Side-chain swaps in a minibinder against molybdopterin synthase

The target is the catalytic subunit of molybdopterin synthase from Gammaproteobacteria.

Target sequence: MLKQEISIQTDDFSLADEVALLEKDNVTDGAVVTFTGRVRNNNNGNSVTTLTLEHYPGMTEKSLAKIIIQAKERWNIGRVKVIHRIGELSIGDQIVFVGVTSKHRQDAFAANEFIMDYLKVKAPFWKKEQITDDGQTSENWLDAKNSDSDKADLWS

Starting binder sequence: QTEAEEDLELFLRIIRKYAEEAGEDFSEIRRKFDGVDPDDEDELRAAMESILAELRNDQLRSRLAQLFRFFLYILRLNRR

Structure prediction before any mutation:
């Protein structure tokens, strides 16, 4: 059950299929709330052509499973599906899907936002951009030289 | 084996991966955790501080610091 709720994957996914799975035989939940995130062009003056995402395998899945359990404890929700892509992505590609069903739309919205806030704020995904400028290609890792910040967090 | 022990082993496995990719000796890193109580954040922090202080590779140090922060977050989730 929990494995089917979380997928950290390289392959793309179908929004229509995922929504259909959340709705199939679901006669109790009248609300379906979804969120999707896509790769966007960075506005720092460079043309980004490829974004590569990495994560901490095992740990990412474990923490997300616990966050989903917390969402289920806090709100009256039914089905949950979270997909996060990793690996090479291009501008406009889908990155993340969060779908939540509930009898009550307020619970579905709240749980969806709670899960997305975790993904944006707590879940560490490493980003590498491939930048092409005047026919030259270079690579830069974007997450975060956090030496001073990391020390503060470590000792908090 | 407790959940905290399982989480520590997962954490150390990930450290091993990154240390070996960076050419660092994981056995020295692993020894810093000998006898450390996986439920004791102060002991875990002391061990990790020792590791981070000895690393000269800035990218590896940053990755392991982030990984440790995430590990502590997971441990705290277990206590809810």
């Amino acid at each position: 059950m929990l494995k089917q709720e979380i997928s950290i994957q390289t392959d793309d996914f179908s929004l229509a299929d995922e929504v259909a799975l959340l709705e199939k035989d679901n006669v109790t939940d009248g609300a379906v709330v979804t969120f999707t995130g896509r790769v966007r062009n960075n506005n720092n003056g460079n043309s980004v052509t490829t974004l590569t995402l990495e994560h901490y395998p095992g740990m990412t899945e474990k923490s997300l499973a616990k966050i989903i359990i917390q969402a289920k404890e806090r709100w009256n929700i039914g089905r949950v599906k979270v997909i996060h892509r990793i690996g090479e992505l291009s501008i406009g590609d889908q990155i993340v899907f969060v779908g939540v069903t509930s009898k009550h739309r307020q619970d579905a919205f709240a749980a969806n936002e709670f899960i997305m806030d975790y993904l944006k704020v707590k879940a560490p995904f490493w980003k590498k951009e491939q930048i092409t400028d005047d026919g030259q290609t270079s690579e830069n890792w974007l997450d975060a030289k956090n030496s001073d910040s990391d020390k503060a967090d470590l000792w908090s | 084996q407790t959940e905290a022990e399982e989480d520590l082993e997962l954490f150390l496995r990930i450290i091993r991966k990154y240390a070996e990719e960076a050419g660092e000796d994981f056995s020295e890193i692993r020894r810093k955790f000998d006898g450390v109580d996986p439920d004791d954040e102060d002991e875990l922090r002391a061990a990790m501080e020792s590791i981070l202080a000895e690393l000269r590779n800035d990218q590896l140090r940053s990755r392991l610091a982030q990984l440790f922060r995430f590990f502590l977050y997971i441990l705290r989730l277990n206590r809810r």

All structures and binding outcomes here are computational predictions, and none is measured experimentally.

The first mutant combines the binder swaps E9D, E49R and I74V, and is about level with the starting design by the score. Positions 9 and 49 make no steady target contact before or after. On helix 4, I74 rests against target M59 and S63, which the shorter valine only grazes. Elsewhere, salt bridges form to target K62 and K66 while hydrogen bonds to target Y56 disappear, so gains and losses may cancel. The starting design remains the running best.

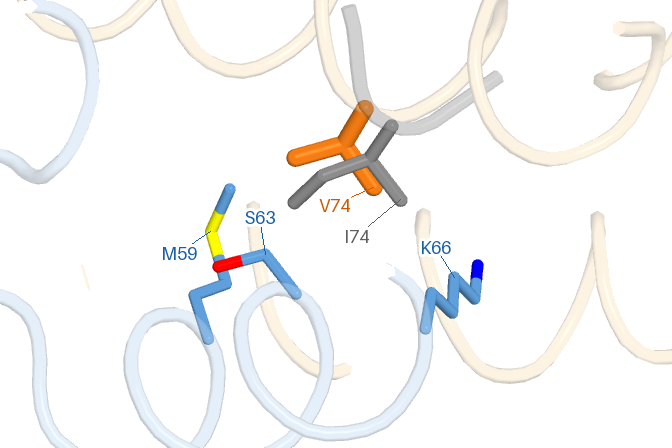
I74V beside target M59, S63 and K66, with the old side chain in gray, the new one in orange and target residues in blue. Dashes in these pictures mark polar contacts in a single prediction; only those that persist from model to model count as bonds in the text.

A mutant carrying L10F, F71P and L77M is far inferior by the score and is discarded. Beforehand, binder L10 lies against target G58 and M59, F71 brushes target M59, and L77 meets target S63 and K66. The mutant cannot be placed reliably on the target, so its contacts are unknown. Proline may disrupt helix 4 at position 71, but its effect cannot be separated from the other swaps.

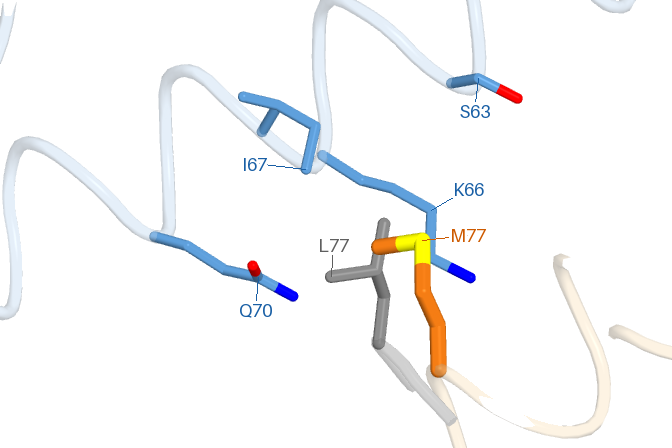
L77M with target S63, K66, I67 and Q70.

The single swap F11M, in helix 1, is superior by the score and gives a new running best. Both side chains touch target M59 only lightly, so the local contact does not explain the gain. Flexible methionine may let the helices settle differently: binder E6 gains a salt bridge to target K62, L67 a backbone hydrogen bond to target Y56, and F71 firmer contact with target M59. Binder R63 and Q66 meanwhile lose their hydrogen bonds to target Y56.

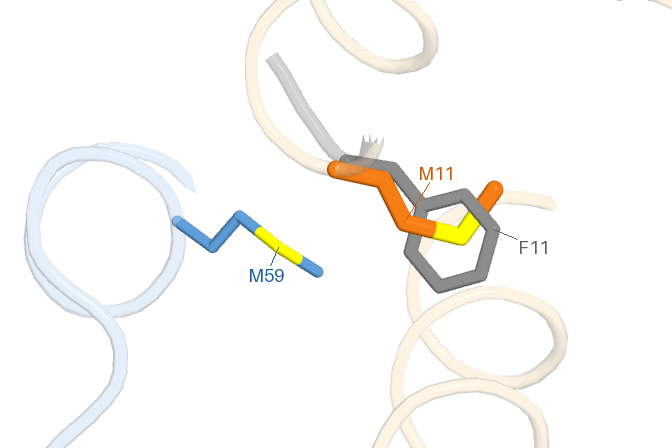
F11M next to target M59.

Adding E9D, Q66P and I74V yields a mutant that is superior by the score, and all three are carried forward. Position 9 stays off the interface, P66 on helix 4 skims target Y56 as the glutamine does, and V74 makes less contact with target M59 and S63 than isoleucine. These contacts offer no clear explanation. E9D and I74V also occur in the first mutant, but in a different background, so the credit cannot be assigned to proline.

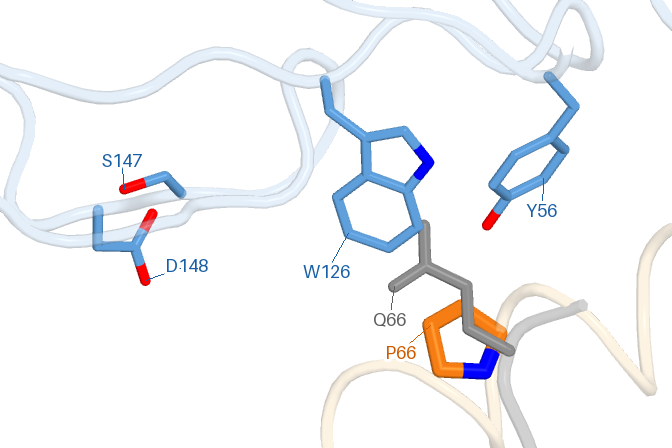
Q66P with target Y56, W126, S147 and D148.

L67R, on helix 4, is inferior to the running best by the score and is not kept. The leucine sits against target Y56 and M59. Arginine keeps the tyrosine contact but leaves the methionine, reaching instead to target W126, the backbone of target H55 and a salt bridge with target E54. The binder shifts, and its I14 and Y18 each lose a contact. The new polar bonds probably do not repay the loss of a hydrophobic fit.

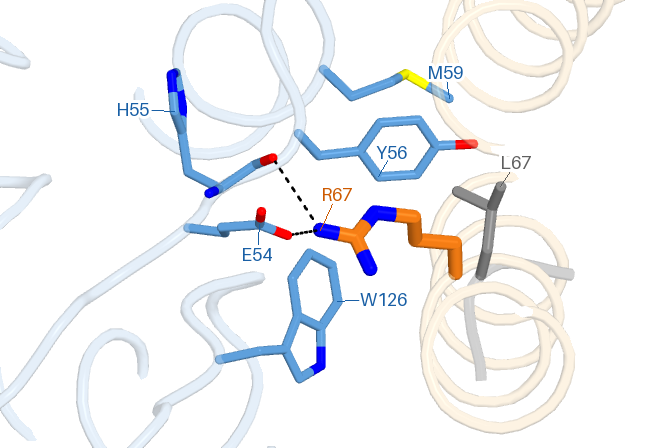
L67R among target E54, H55, Y56, M59 and W126.

By the score, the F70Y mutant is inferior, so phenylalanine stays. This helix 4 ring contacts target Y56, M59, S63 and P124. Tyrosine preserves most of that packing and forms hydrogen bonds to target S63 and Y118, so the contacts alone do not account for the decline. Removing the hydroxyl from water may cost more than those bonds return.

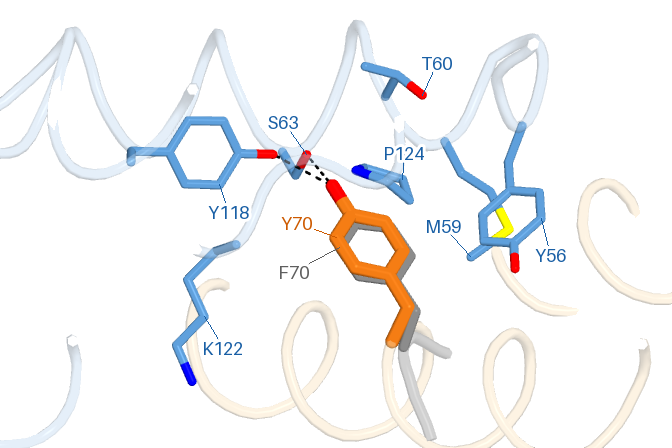
F70Y with target Y56, M59, S63, Y118 and P124.

R63K, also on helix 4, is far inferior by the score and is dropped. The arginine makes glancing contact with target Y56 and W141, and the lysine with target E54, Y56 and W126. Binder E6 also loses its salt bridge to target K62. Such modest changes leave the large decline mostly unexplained, although positive charge alone appears insufficient at this position.

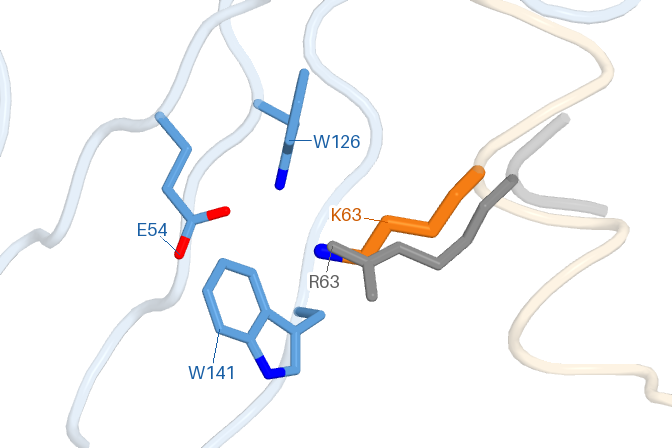
R63K near target E54, W126 and W141.

With D7Y in helix 1, the mutant is roughly equal by the score, and the running best stands. The salt bridge from D7 to target K62 gives way to a ring lying against that lysine, and binder N78 loses its hold on target K66. Either the new packing compensates or these contacts contribute little.

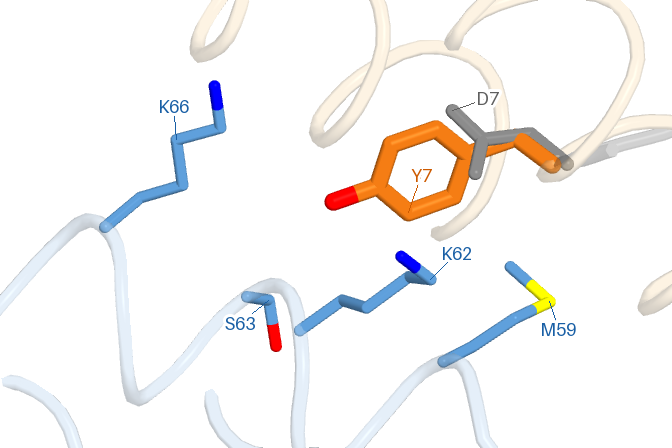
D7Y with target M59, K62, S63 and K66.

Together, L10D, Y73E and N78L are inferior by the score, and none is retained. Position 10 trades packing against target G58 and M59 for a salt bridge to target K62. On helix 4, Y73 lies along target Y118 and K122, whereas glutamate scarcely reaches the lysine. L78 still touches target K66 but cannot make the asparagine's hydrogen bond. Binder E3 and E6 lose their salt bridges too, leaving several possible causes.

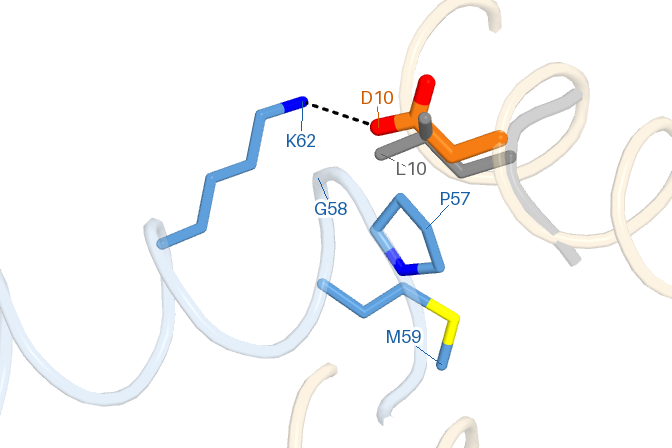
L10D beside target P57, G58, M59 and K62.

The helix 1 mutant E3V, E6R and I14L is far inferior by the score and is set aside. The glutamates pair with target K66 and K62, respectively, and neither replacement makes a lasting contact. Leucine at 14 still meets target Y56 and M59 but no longer P57. Removing two acids and adding a positive charge near the lysines is a plausible cause, though no swap is tested alone.

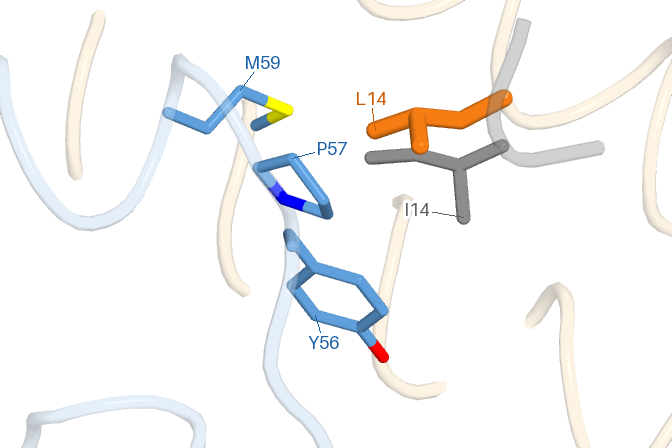
I14L with target Y56, P57 and M59.

R80N leaves the design essentially unchanged by the score and is not adopted. This residue ends the binder's C-terminal loop, where arginine and asparagine alike make only faint contact with target Q70. There is apparently little interaction here to lose.

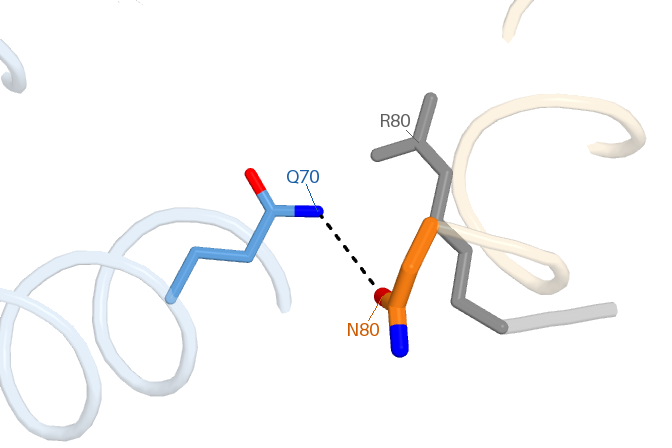
R80N near target Q70.

The R80Q mutant is on a par with the running best by the score and does not replace it. Glutamine turns the faint contact with target Q70 into a hydrogen bond. At the rim of an interface, water competes for such bonds, which may be why this one brings no evident benefit.

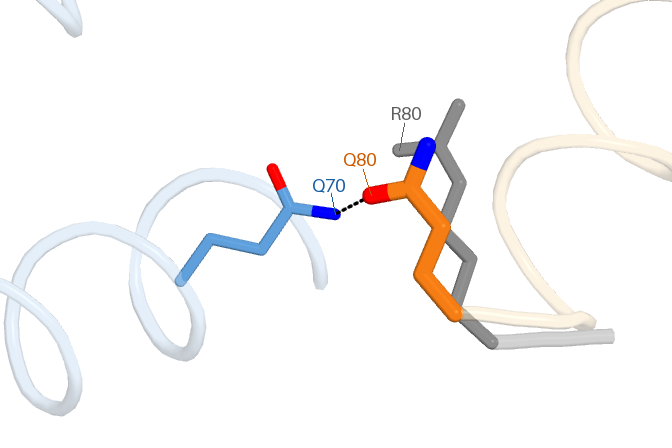
R80Q near target Q70.

Combining E3Y, L67W and N78Y makes a mutant that is far inferior by the score, and it is discarded. Position 3 exchanges its salt bridge to target K66 for packing against target K62. W67 still contacts target Y56 and M59 but lacks the backbone hydrogen bond, while the hydrogen bond from position 78 moves from target K66 to the backbone of target K62. The binder shifts, suggesting that the three larger rings do not all fit the previous arrangement.

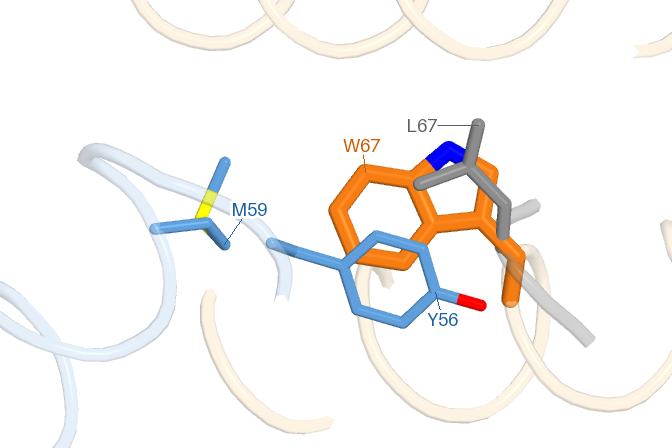
L67W with target Y56 and M59.

R80K is comparable by the score, so the running best keeps its arginine. Lysine retains both the positive charge and the marginal contact with target Q70. Taken with the two amide swaps, this suggests that the terminus is indifferent to which of these polar residues it carries.

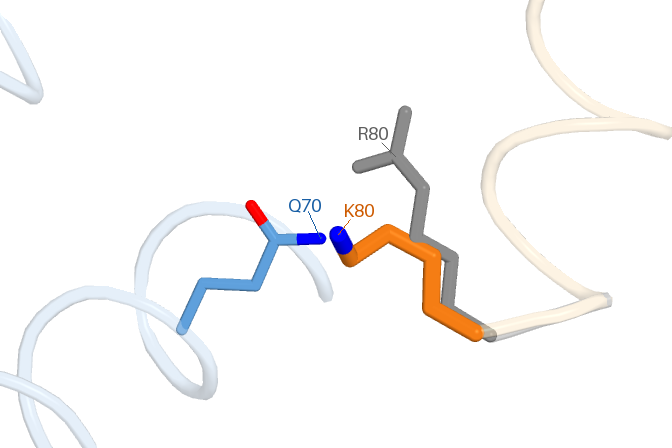
R80K near target Q70.

The helix 1 swap D7T is superior by the score and joins the running best. Threonine gives up the salt bridge to target K62 and only brushes that lysine and target M59. However, binder E3 now pairs with target K62, and binder M11 settles against target M59. A small neutral residue may give its neighbours room to engage. Losing the charge seems insufficient by itself, since bulky tyrosine brings no gain here.

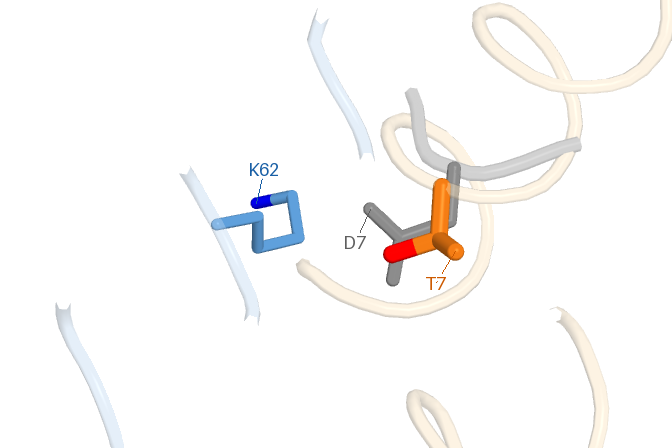
D7T beside target K62.

Made alone on this new background, L10D is about even by the score and is not carried forward. Aspartate keeps the leucine's contact with target G58, loses target M59 and forms a salt bridge to target K62. Binder E3 and E6 both lose their bridges to that lysine, and I14 loses target M59, so the new acid seems to displace existing partners. The earlier decline with L10D may therefore reflect its companion swaps or the different background.

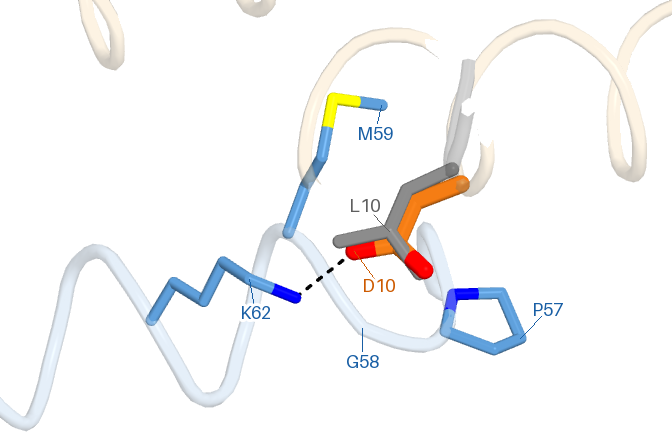
L10D with target P57, G58, M59 and K62.

The R69Y mutant is similar to the running best by the score and is not kept. Although position 69 belongs to helix 4, neither arginine nor tyrosine touches the target steadily, which probably explains why so different a side chain is tolerated.

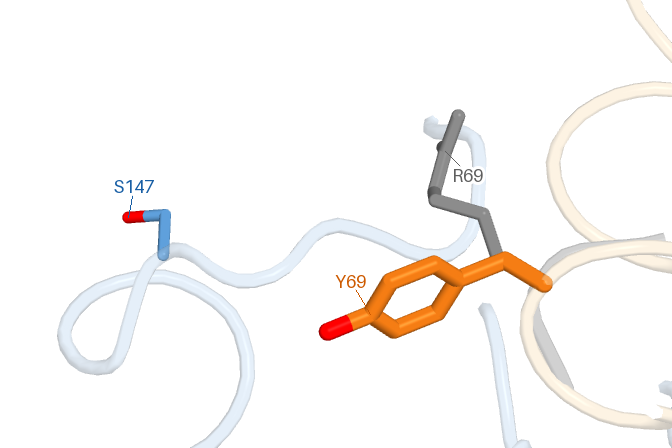
R69Y with target S147.

A mutant with T7E, P66N and F71V is far inferior by the score and is rejected. E7 restores a salt bridge to target K62, N66 meets target W126 where proline only skims target Y56, and V71 still touches target M59. Binder R63 also gains a bridge to target E54. Against this, binder E3, M11 and I14 lose contact with target K62, M59 and P57, respectively. The contacts gained with D7T are thus undone, but any of the three swaps could be responsible.

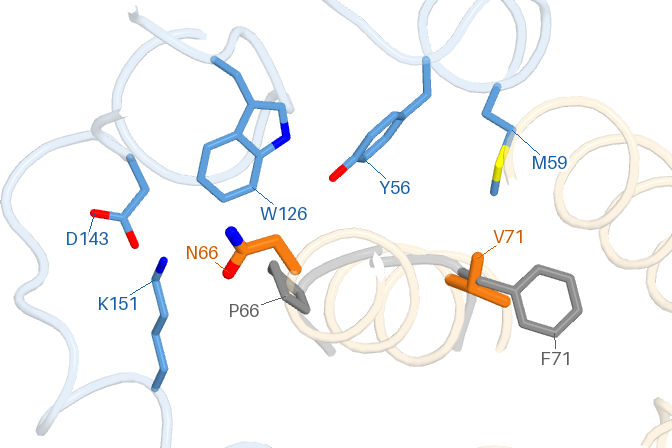
P66N and F71V with target Y56, M59, W126, D143 and K151.

The overall best design carries D7T, E9D, F11M, Q66P and I74V. It is far superior to the start by the score, and its interface is predicted with confidence.

Final binder sequence: QTEAEETLDLMLRIIRKYAEEAGEDFSEIRRKFDGVDPDDEDELRAAMESILAELRNDQLRSRLAPLFRFFLYVLRLNRR

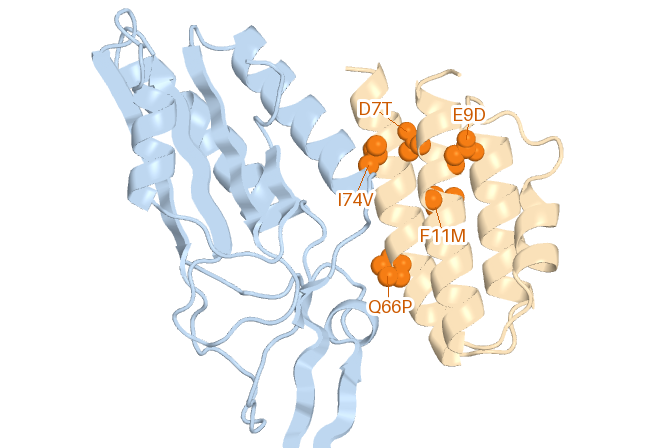
The whole final complex, with the target in pale blue, the binder in pale orange and side chains that differ from the start as orange spheres.

The predictions favor a binder whose helices 1 and 4 cover target Y56 and M59 with largely hydrophobic side chains. Binder I14, L67 and F70 touch both residues, with L10, M11, Y18 and F71 around them. Leucine is preferred to arginine at 67, phenylalanine to tyrosine at 70, and methionine to phenylalanine at 11. Binder Y73 extends the surface to target Y118 and K122, and L77 to target S63, K66 and I67, although neither position is varied alone.

Around this patch, the predictions favor acids at binder positions 3 and 6 facing target K62 and K66, a small neutral threonine at 7, and arginine over lysine at 63. P66 and V74 are supported only as part of a group, and positions 69 and 80 tolerate the swaps tried. The predictions argue against adding charge or a hydroxyl at 67 or 70 and, less certainly because the swaps come in combination, against removing both acids, placing proline or valine at 71, or introducing large rings at 3, 67 and 78. An added salt bridge or hydrogen bond is not by itself expected to strengthen binding, especially if it disturbs the packing around target Y56 and M59.